# Mutating a minibinder against a fungal A/B barrel protein

An arginine in a loop near the end of the target's chain marks one edge of the site, which otherwise runs mostly across β-strands. The target is a stress-response A/B barrel domain-containing protein from Aspergillaceae, and the binder is a 63-residue design with three helices.

Target sequence: MPITHLVLFQFKSDVNPDTVNGACARMLALKDTCLHPASRQPYIRASSGGVDNSIEGIQFPTVGDRDYYVREDPAHQAFIRSLDGLIEKAQVQTLFPRAKAG

Starting binder: NEELERLKRERLEAEDHLTDLLGDDPDNSERAANSPEYRAGLRELARIQQKVWALERIIKEQQ

Computed backbone of the complex, before any changes:
């Protein structure tokens, strides 16, 4: 079941715009740098968002891929560490495909 | 707080809008996720969330 993983950020007020821009660029680069452990291929289907809104929407083919991204993916973990000290607020939301109700 | 609850309802509506844009066909979700409509929806959701955070801070500071 494909899912959408949304991450919303607020950067601390004392973080300069160049640092914010760099963080957002690294966030969007994760589509290319996050590799599945078995296939060693990118597994993120799409990623959108960026610097102007402090939001990223990530499309995963399966819940298992999202769980690996969140729990284990070393590129994602390195990205999270690179945000140390920069973030005031963060929020995660998950969007599931709309089920057809009878 | 009525204004906070209203913002949270707007946030849910914005999330529903993104879900509608992505559709119920998982094979089409990649194209939808790259659309300008989806990107505009992300900006709207982000704008609402920033307002939620700002209002929550104000409410905490008044307590």

All structures and outcomes here come from computational predictions, not measurements. Each variant is compared with its parent, the best design up to that point.

## W53→Y

Can tyrosine stand in for the tryptophan in binder helix 3?

Result: The variant ranks far lower. W53 lies against target L8, F9, Q10, K89, A90 and Q91, whereas with Y53 the model cannot place the binder reliably. The smaller ring probably covers too little of this broad patch. The parent stays.

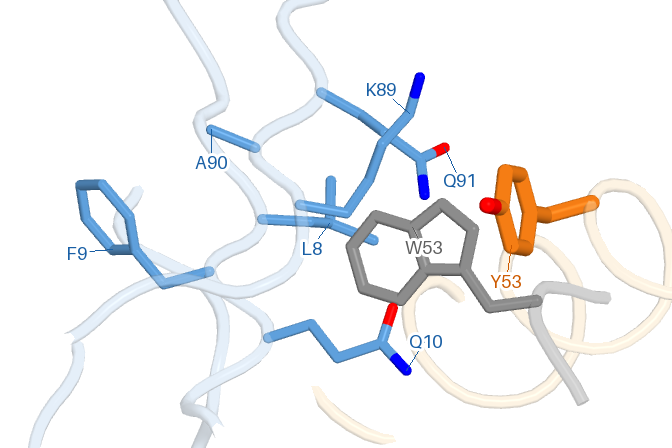
W53→Y beside target L8, F9, Q10, K89, A90 and Q91, with the old side chain gray, the new one orange and the target blue. The close-ups each come from a single predicted structure, whose polar contacts are dashed; the description keeps to bonds found in a majority of the models.

## T19→L/L42→M/R43→K

What follows from a leucine in helix 1 and two conservative swaps in helix 3?

Result: Predicted affinity decreases, so none is kept. Binder position 19 trades target R98 for L95 and P97. M42 retains target S48 and I55 and adds E56, while K43 loses the arginine's contact with target N53. Binder L18 also leaves target L95, and L22 shifts from T4 to Q59, suggesting that helix 1 sits differently.

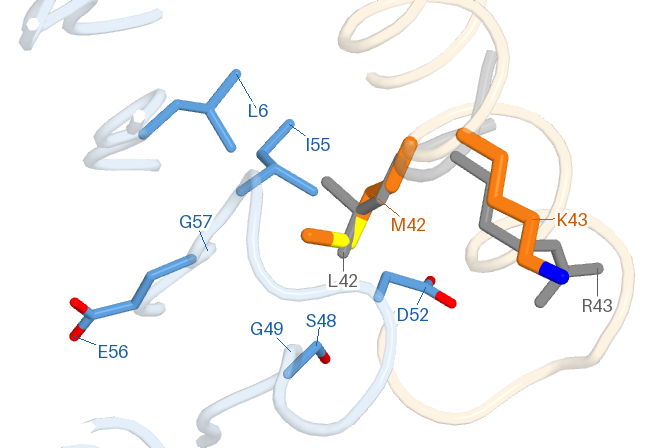
L42→M and R43→K near target S48, D52, I55 and E56.

## S29→T/E30→V/R43→K

How does the same lysine fare alongside two β-branched residues in helix 2?

Result: This variant scores above the parent and replaces it. T29 grazes target Q59, where serine had no lasting contact, and K43 moves from target N53 to V51. V30 rests against target R45 as glutamate did, plausibly suiting the arginine's nonpolar stem. No single mutation can take the credit.

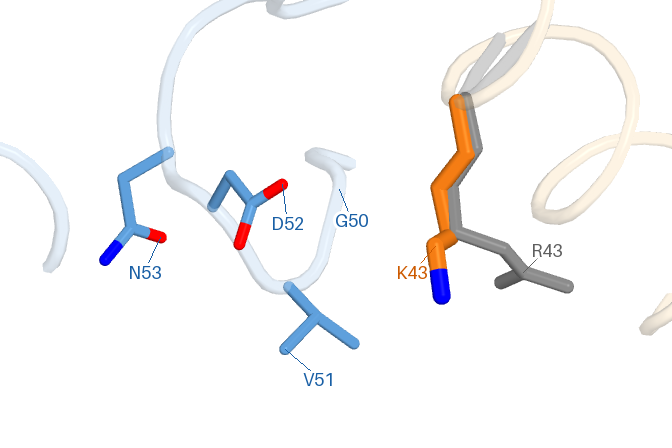
R43→K beside target G50, V51, D52 and N53.

## Q50→R

What does arginine do in place of this helix 3 glutamine?

Result: The binder is less likely to bind, by the model, and Q50 stays. Glutamine hydrogen-bonds to target Q10 and the backbone of F9. Arginine gives up both for a bond to the backbone of target N53, apparently a poor exchange.

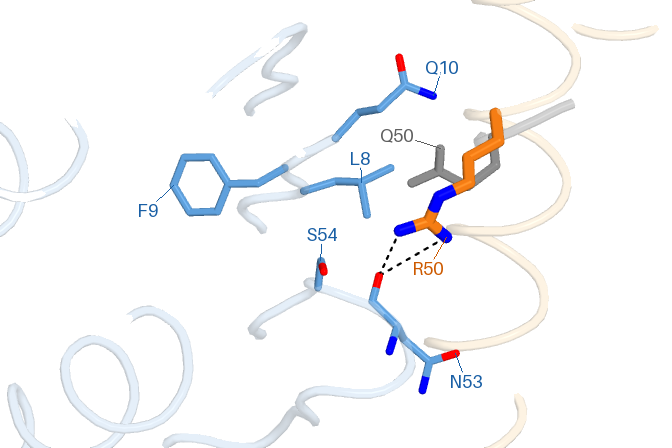
Q50→R among target L8, F9, Q10, N53 and S54.

## G23→K

What if the loop after helix 1 has lysine instead of glycine?

Result: Predicted affinity decreases sharply, and the mutation is dropped. G23 only brushes target P97, and K23 finds no stable partner. The salt bridge from binder D20 to target R98 disappears. Glycine may permit a turn that lysine strains.

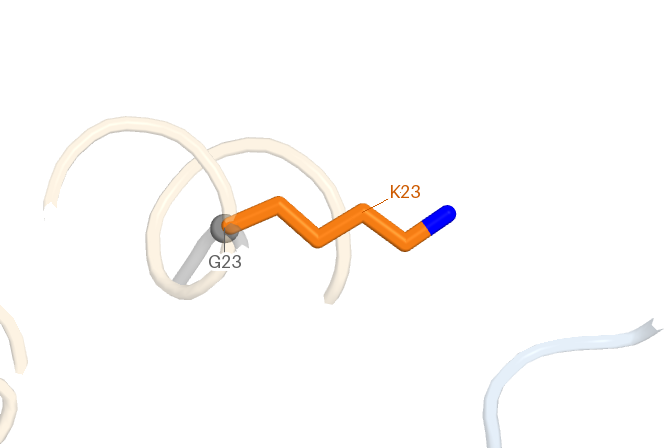
G23→K, with no target residue near enough to draw.

## N34→P

How does proline behave at position 34 in helix 2?

Result: The variant scores well below the parent, which stands. P34 reaches target S48, while asparagine had no regular contact. However, binder A33 loses target Q59, L22 loses T4 and E15 loses L95. Proline's rigid backbone may displace the neighbouring helices.

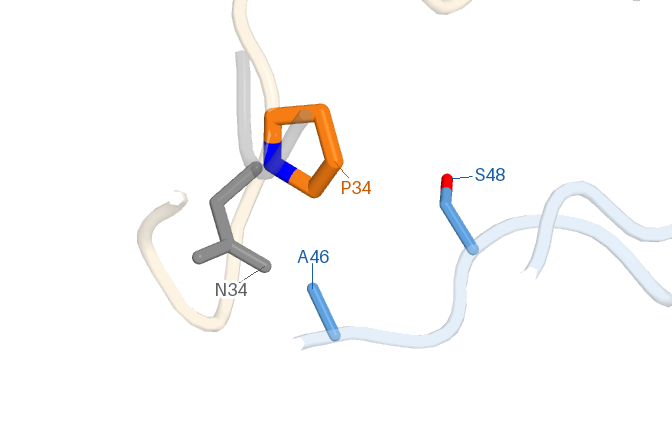
N34→P near target A46 and S48.

## T19→S/L22→P/V30→L

What comes of serine and proline in helix 1, with leucine in helix 2?

Result: This combination ranks much lower and is discarded. T19's contact with target R98 gives way to faint ones along L95 to R98, and P22 loses the leucine's hold on target T4. L30 still meets target R45. Proline disrupting the helix is a plausible cause, though it is not tested alone.

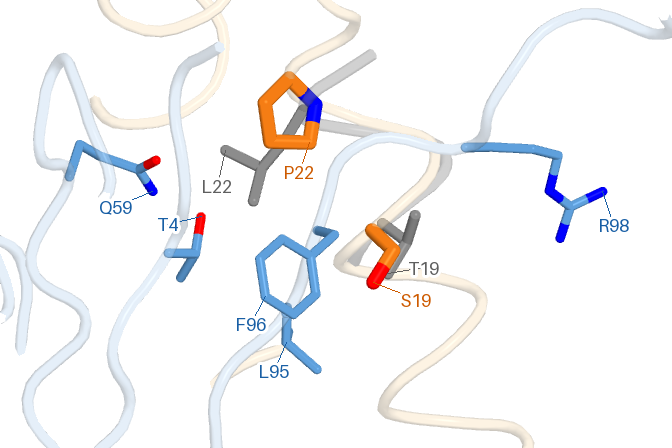
T19→S and L22→P facing target T4, Q59, L95, F96 and R98.

## P26→L

What happens when leucine replaces the proline in helix 2?

Result: Predicted affinity increases, and L26 joins the parent. Proline only skims target P2, whereas leucine settles against target R45 and P61. Its longer nonpolar side chain likely covers the arginine's stem and the proline ring. Binder D24 also gains contact with target P97, although Y38 leaves target S48.

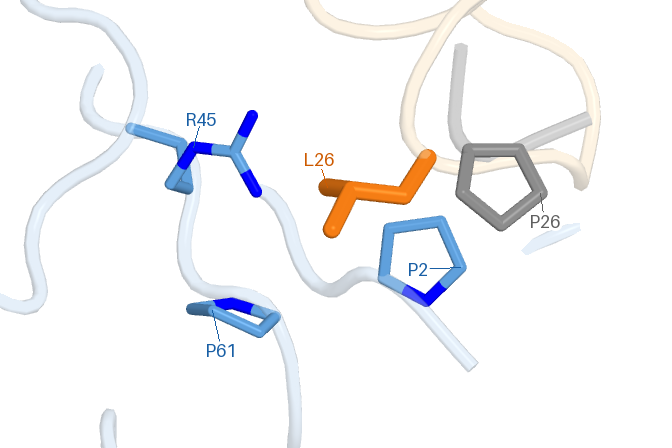
P26→L among target P2, R45 and P61.

## D24→E/A33→G/Q49→H

How do a longer acid in the loop, glycine in helix 2 and histidine in helix 3 combine?

Result: By the model, the variant is far less likely to bind, and it is set aside. In the parent, D24 touches target P97 and forms a salt bridge with K100, A33 meets target Q59, and Q49 meets target L8. The variant has no trustworthy docked structure, so contacts cannot show which change matters.

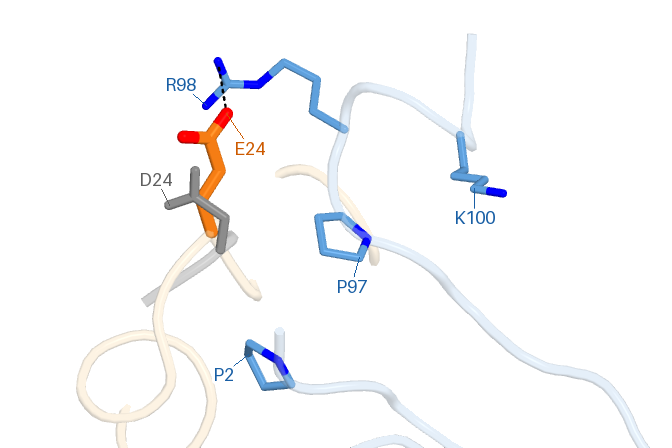
D24→E near target P2, P97, R98 and K100.

## R11→H/E15→M/R57→E

What is the effect of two swaps in helix 1 and a charge reversal in helix 3?

Result: The variant ranks about level with the parent, which is retained. Neither arginine had a consistent partner, but H11 reaches target Q93 and E57 forms a salt bridge with target K89. M15 meets target Q93 and L95 just as glutamate did. The contacts do not explain why these additions bring no gain.

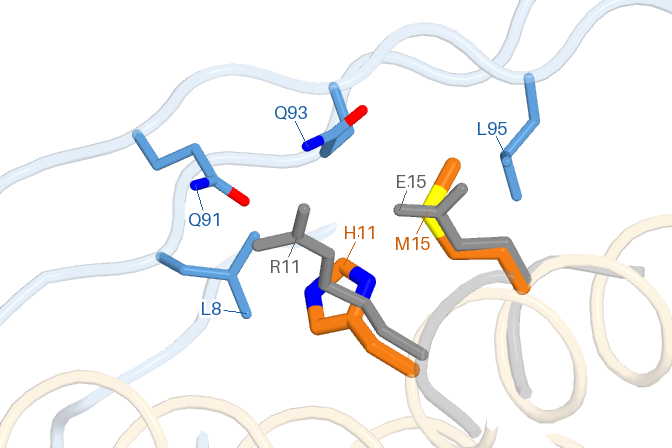
E15→M and R11→H over target L8, Q91, Q93 and L95.

## L22→E/Y38→F/L42→S

What if leucines in helices 1 and 3 turn polar and a helix 3 tyrosine loses its hydroxyl?

Result: Predicted affinity decreases steeply, so the parent remains. E22 hydrogen-bonds to target T4 in place of leucine's packing. F38 cannot make tyrosine's hydrogen bond to target Q59, and S42 keeps target I55 but loses S48. Lost nonpolar cover and the missing hydroxyl could both contribute.

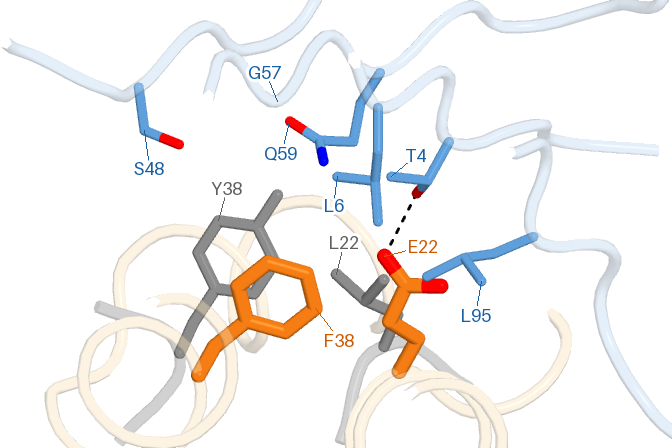
Y38→F and L22→E near target T4, L6, S48, Q59 and L95.

## D20→Y/L26→Y/W53→V

How does the binder respond to tyrosines in helices 1 and 2 and valine in helix 3?

Result: It scores far below the parent and is not kept. The mutations replace D20, which pairs with target R98, L26, which covers target R45 and P61, and the broad W53 ring. The model finds no dependable binding arrangement. Given W53→Y, losing tryptophan may be enough to account for this.

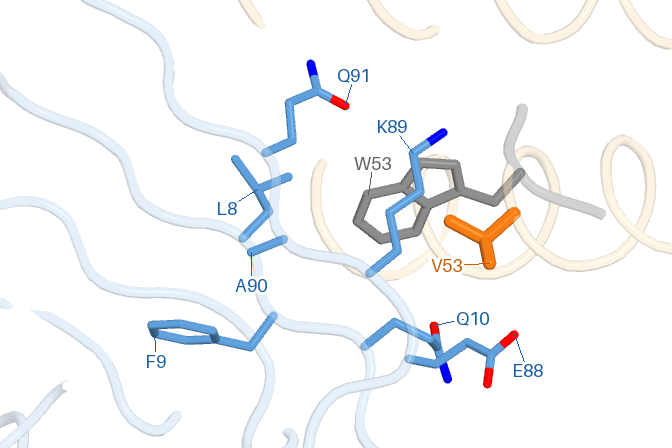
W53→V beside target L8, F9, Q10, K89, A90 and Q91.

## L18→R/L42→E/L45→F

What happens when leucines in helices 1 and 3 become charged or aromatic?

Result: The variant is much less likely to bind, by the model, and the leucines stay. In the parent, binder L18 covers target L95, L42 covers S48 and I55, and L45 covers L8 and I55. The variant's placement is uncertain, but burying charges on this largely nonpolar surface is probably costly.

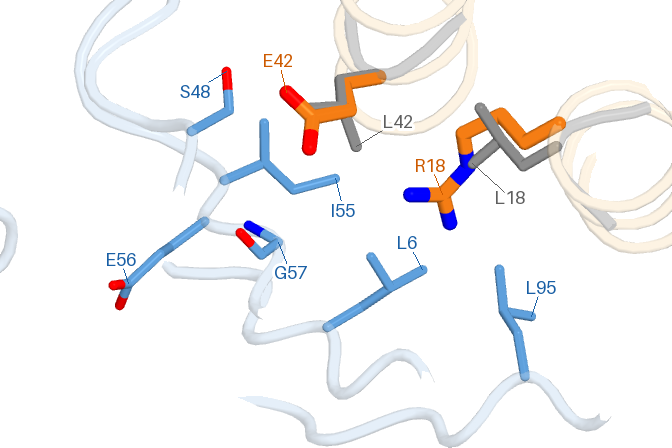
L42→E and L18→R, laid onto the parent's pose, near target S48, I55, E56 and L95.

## E15→P/L45→W/Q50→Y

What do proline in helix 1 and two large aromatics in helix 3 bring?

Result: They rank far lower together and are dropped. Binder W45 extends beyond target L8 and I55 to L6, V7, Q91 and Q93. Y50 bonds to the backbones of target F9 and N53 but loses the hydrogen bond to Q10. P15 only grazes glutamate's partners, target Q93 and L95, and binder W53 loses target F9. Crowding or a distorted helix may outweigh the wider contact.

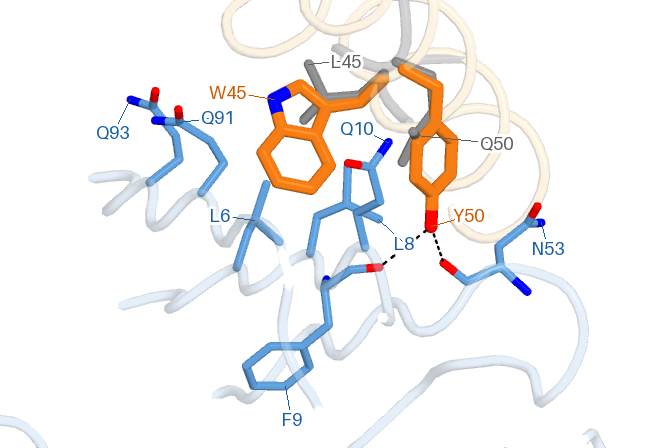
L45→W and Q50→Y against target L6, L8, F9, Q10, N53, Q91 and Q93.

## V30→S

How does serine compare with valine at this helix 2 position?

Result: Serine scores below valine, which stays. S30 hydrogen-bonds to target R45, where V30 rests against it. Nonpolar contact with this arginine seems worth more than an exposed bond that competes with water.

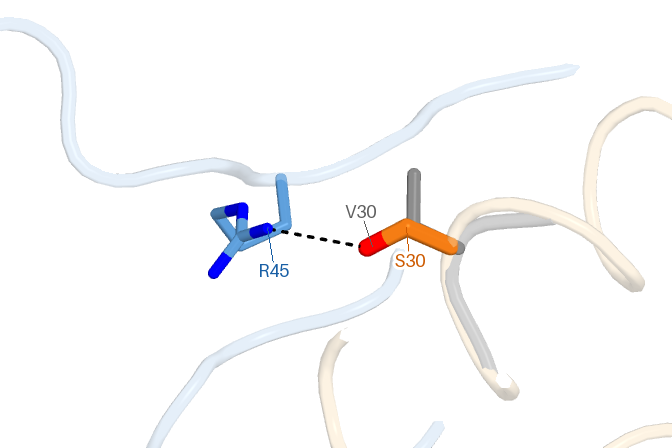
V30→S next to target R45.

## Q50→K

How does lysine fare at position 50 in helix 3?

Result: Predicted affinity decreases, and glutamine is kept. K50 loses the hydrogen bonds to target F9 and Q10 and makes only glancing contact with D52 and S54. Like arginine, lysine seems unable to mimic an amide that both donates and accepts hydrogen bonds.

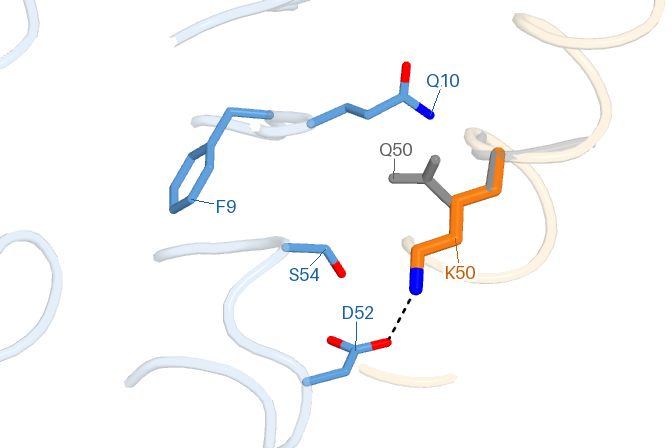
Q50→K near target F9, Q10, D52 and S54.

## The best design

The best design carries P26→L/S29→T/E30→V/R43→K. It ranks far higher than the start, and its interface is predicted with confidence.

Final binder: NEELERLKRERLEAEDHLTDLLGDDLDNTVRAANSPEYRAGLKELARIQQKVWALERIIKEQQ

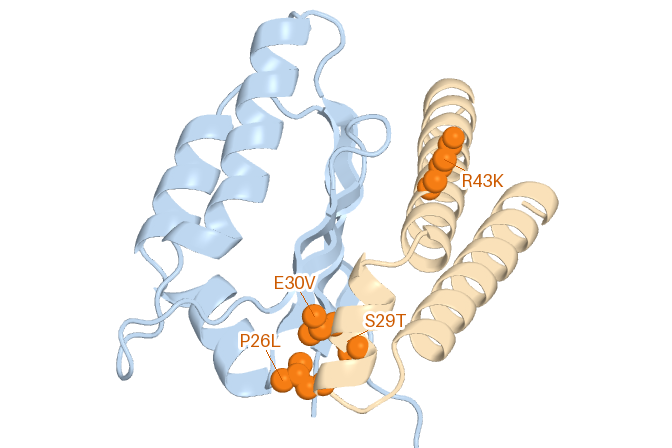
The final complex, with the target pale blue, the binder pale orange and the side chains that differ from the start as orange spheres.

## What this target wants

The predictions favor tryptophan at binder position 53, spanning target L8 to Q10 and K89 to Q91, and glutamine at 50, bonding to target F9 and Q10. Around target R45 they favor nonpolar side chains: leucine at binder position 26 and valine at 30.

Other preferences are less certain because they rest on combined mutations. Binder leucines 18, 22, 42 and 45 cover target L95, T4, I55 and L8, and binder Y38 hydrogen-bonds to target Q59. Binder D16 and D20 pair with target R98, and D24 with K100.

The predictions argue against a smaller residue at binder position 53, a positive charge at 50, lysine in place of G23 and proline at 34. More tentatively, they disfavor prolines in helix 1 and polar replacements for the interface leucines. Added contacts alone do not guarantee higher predicted affinity.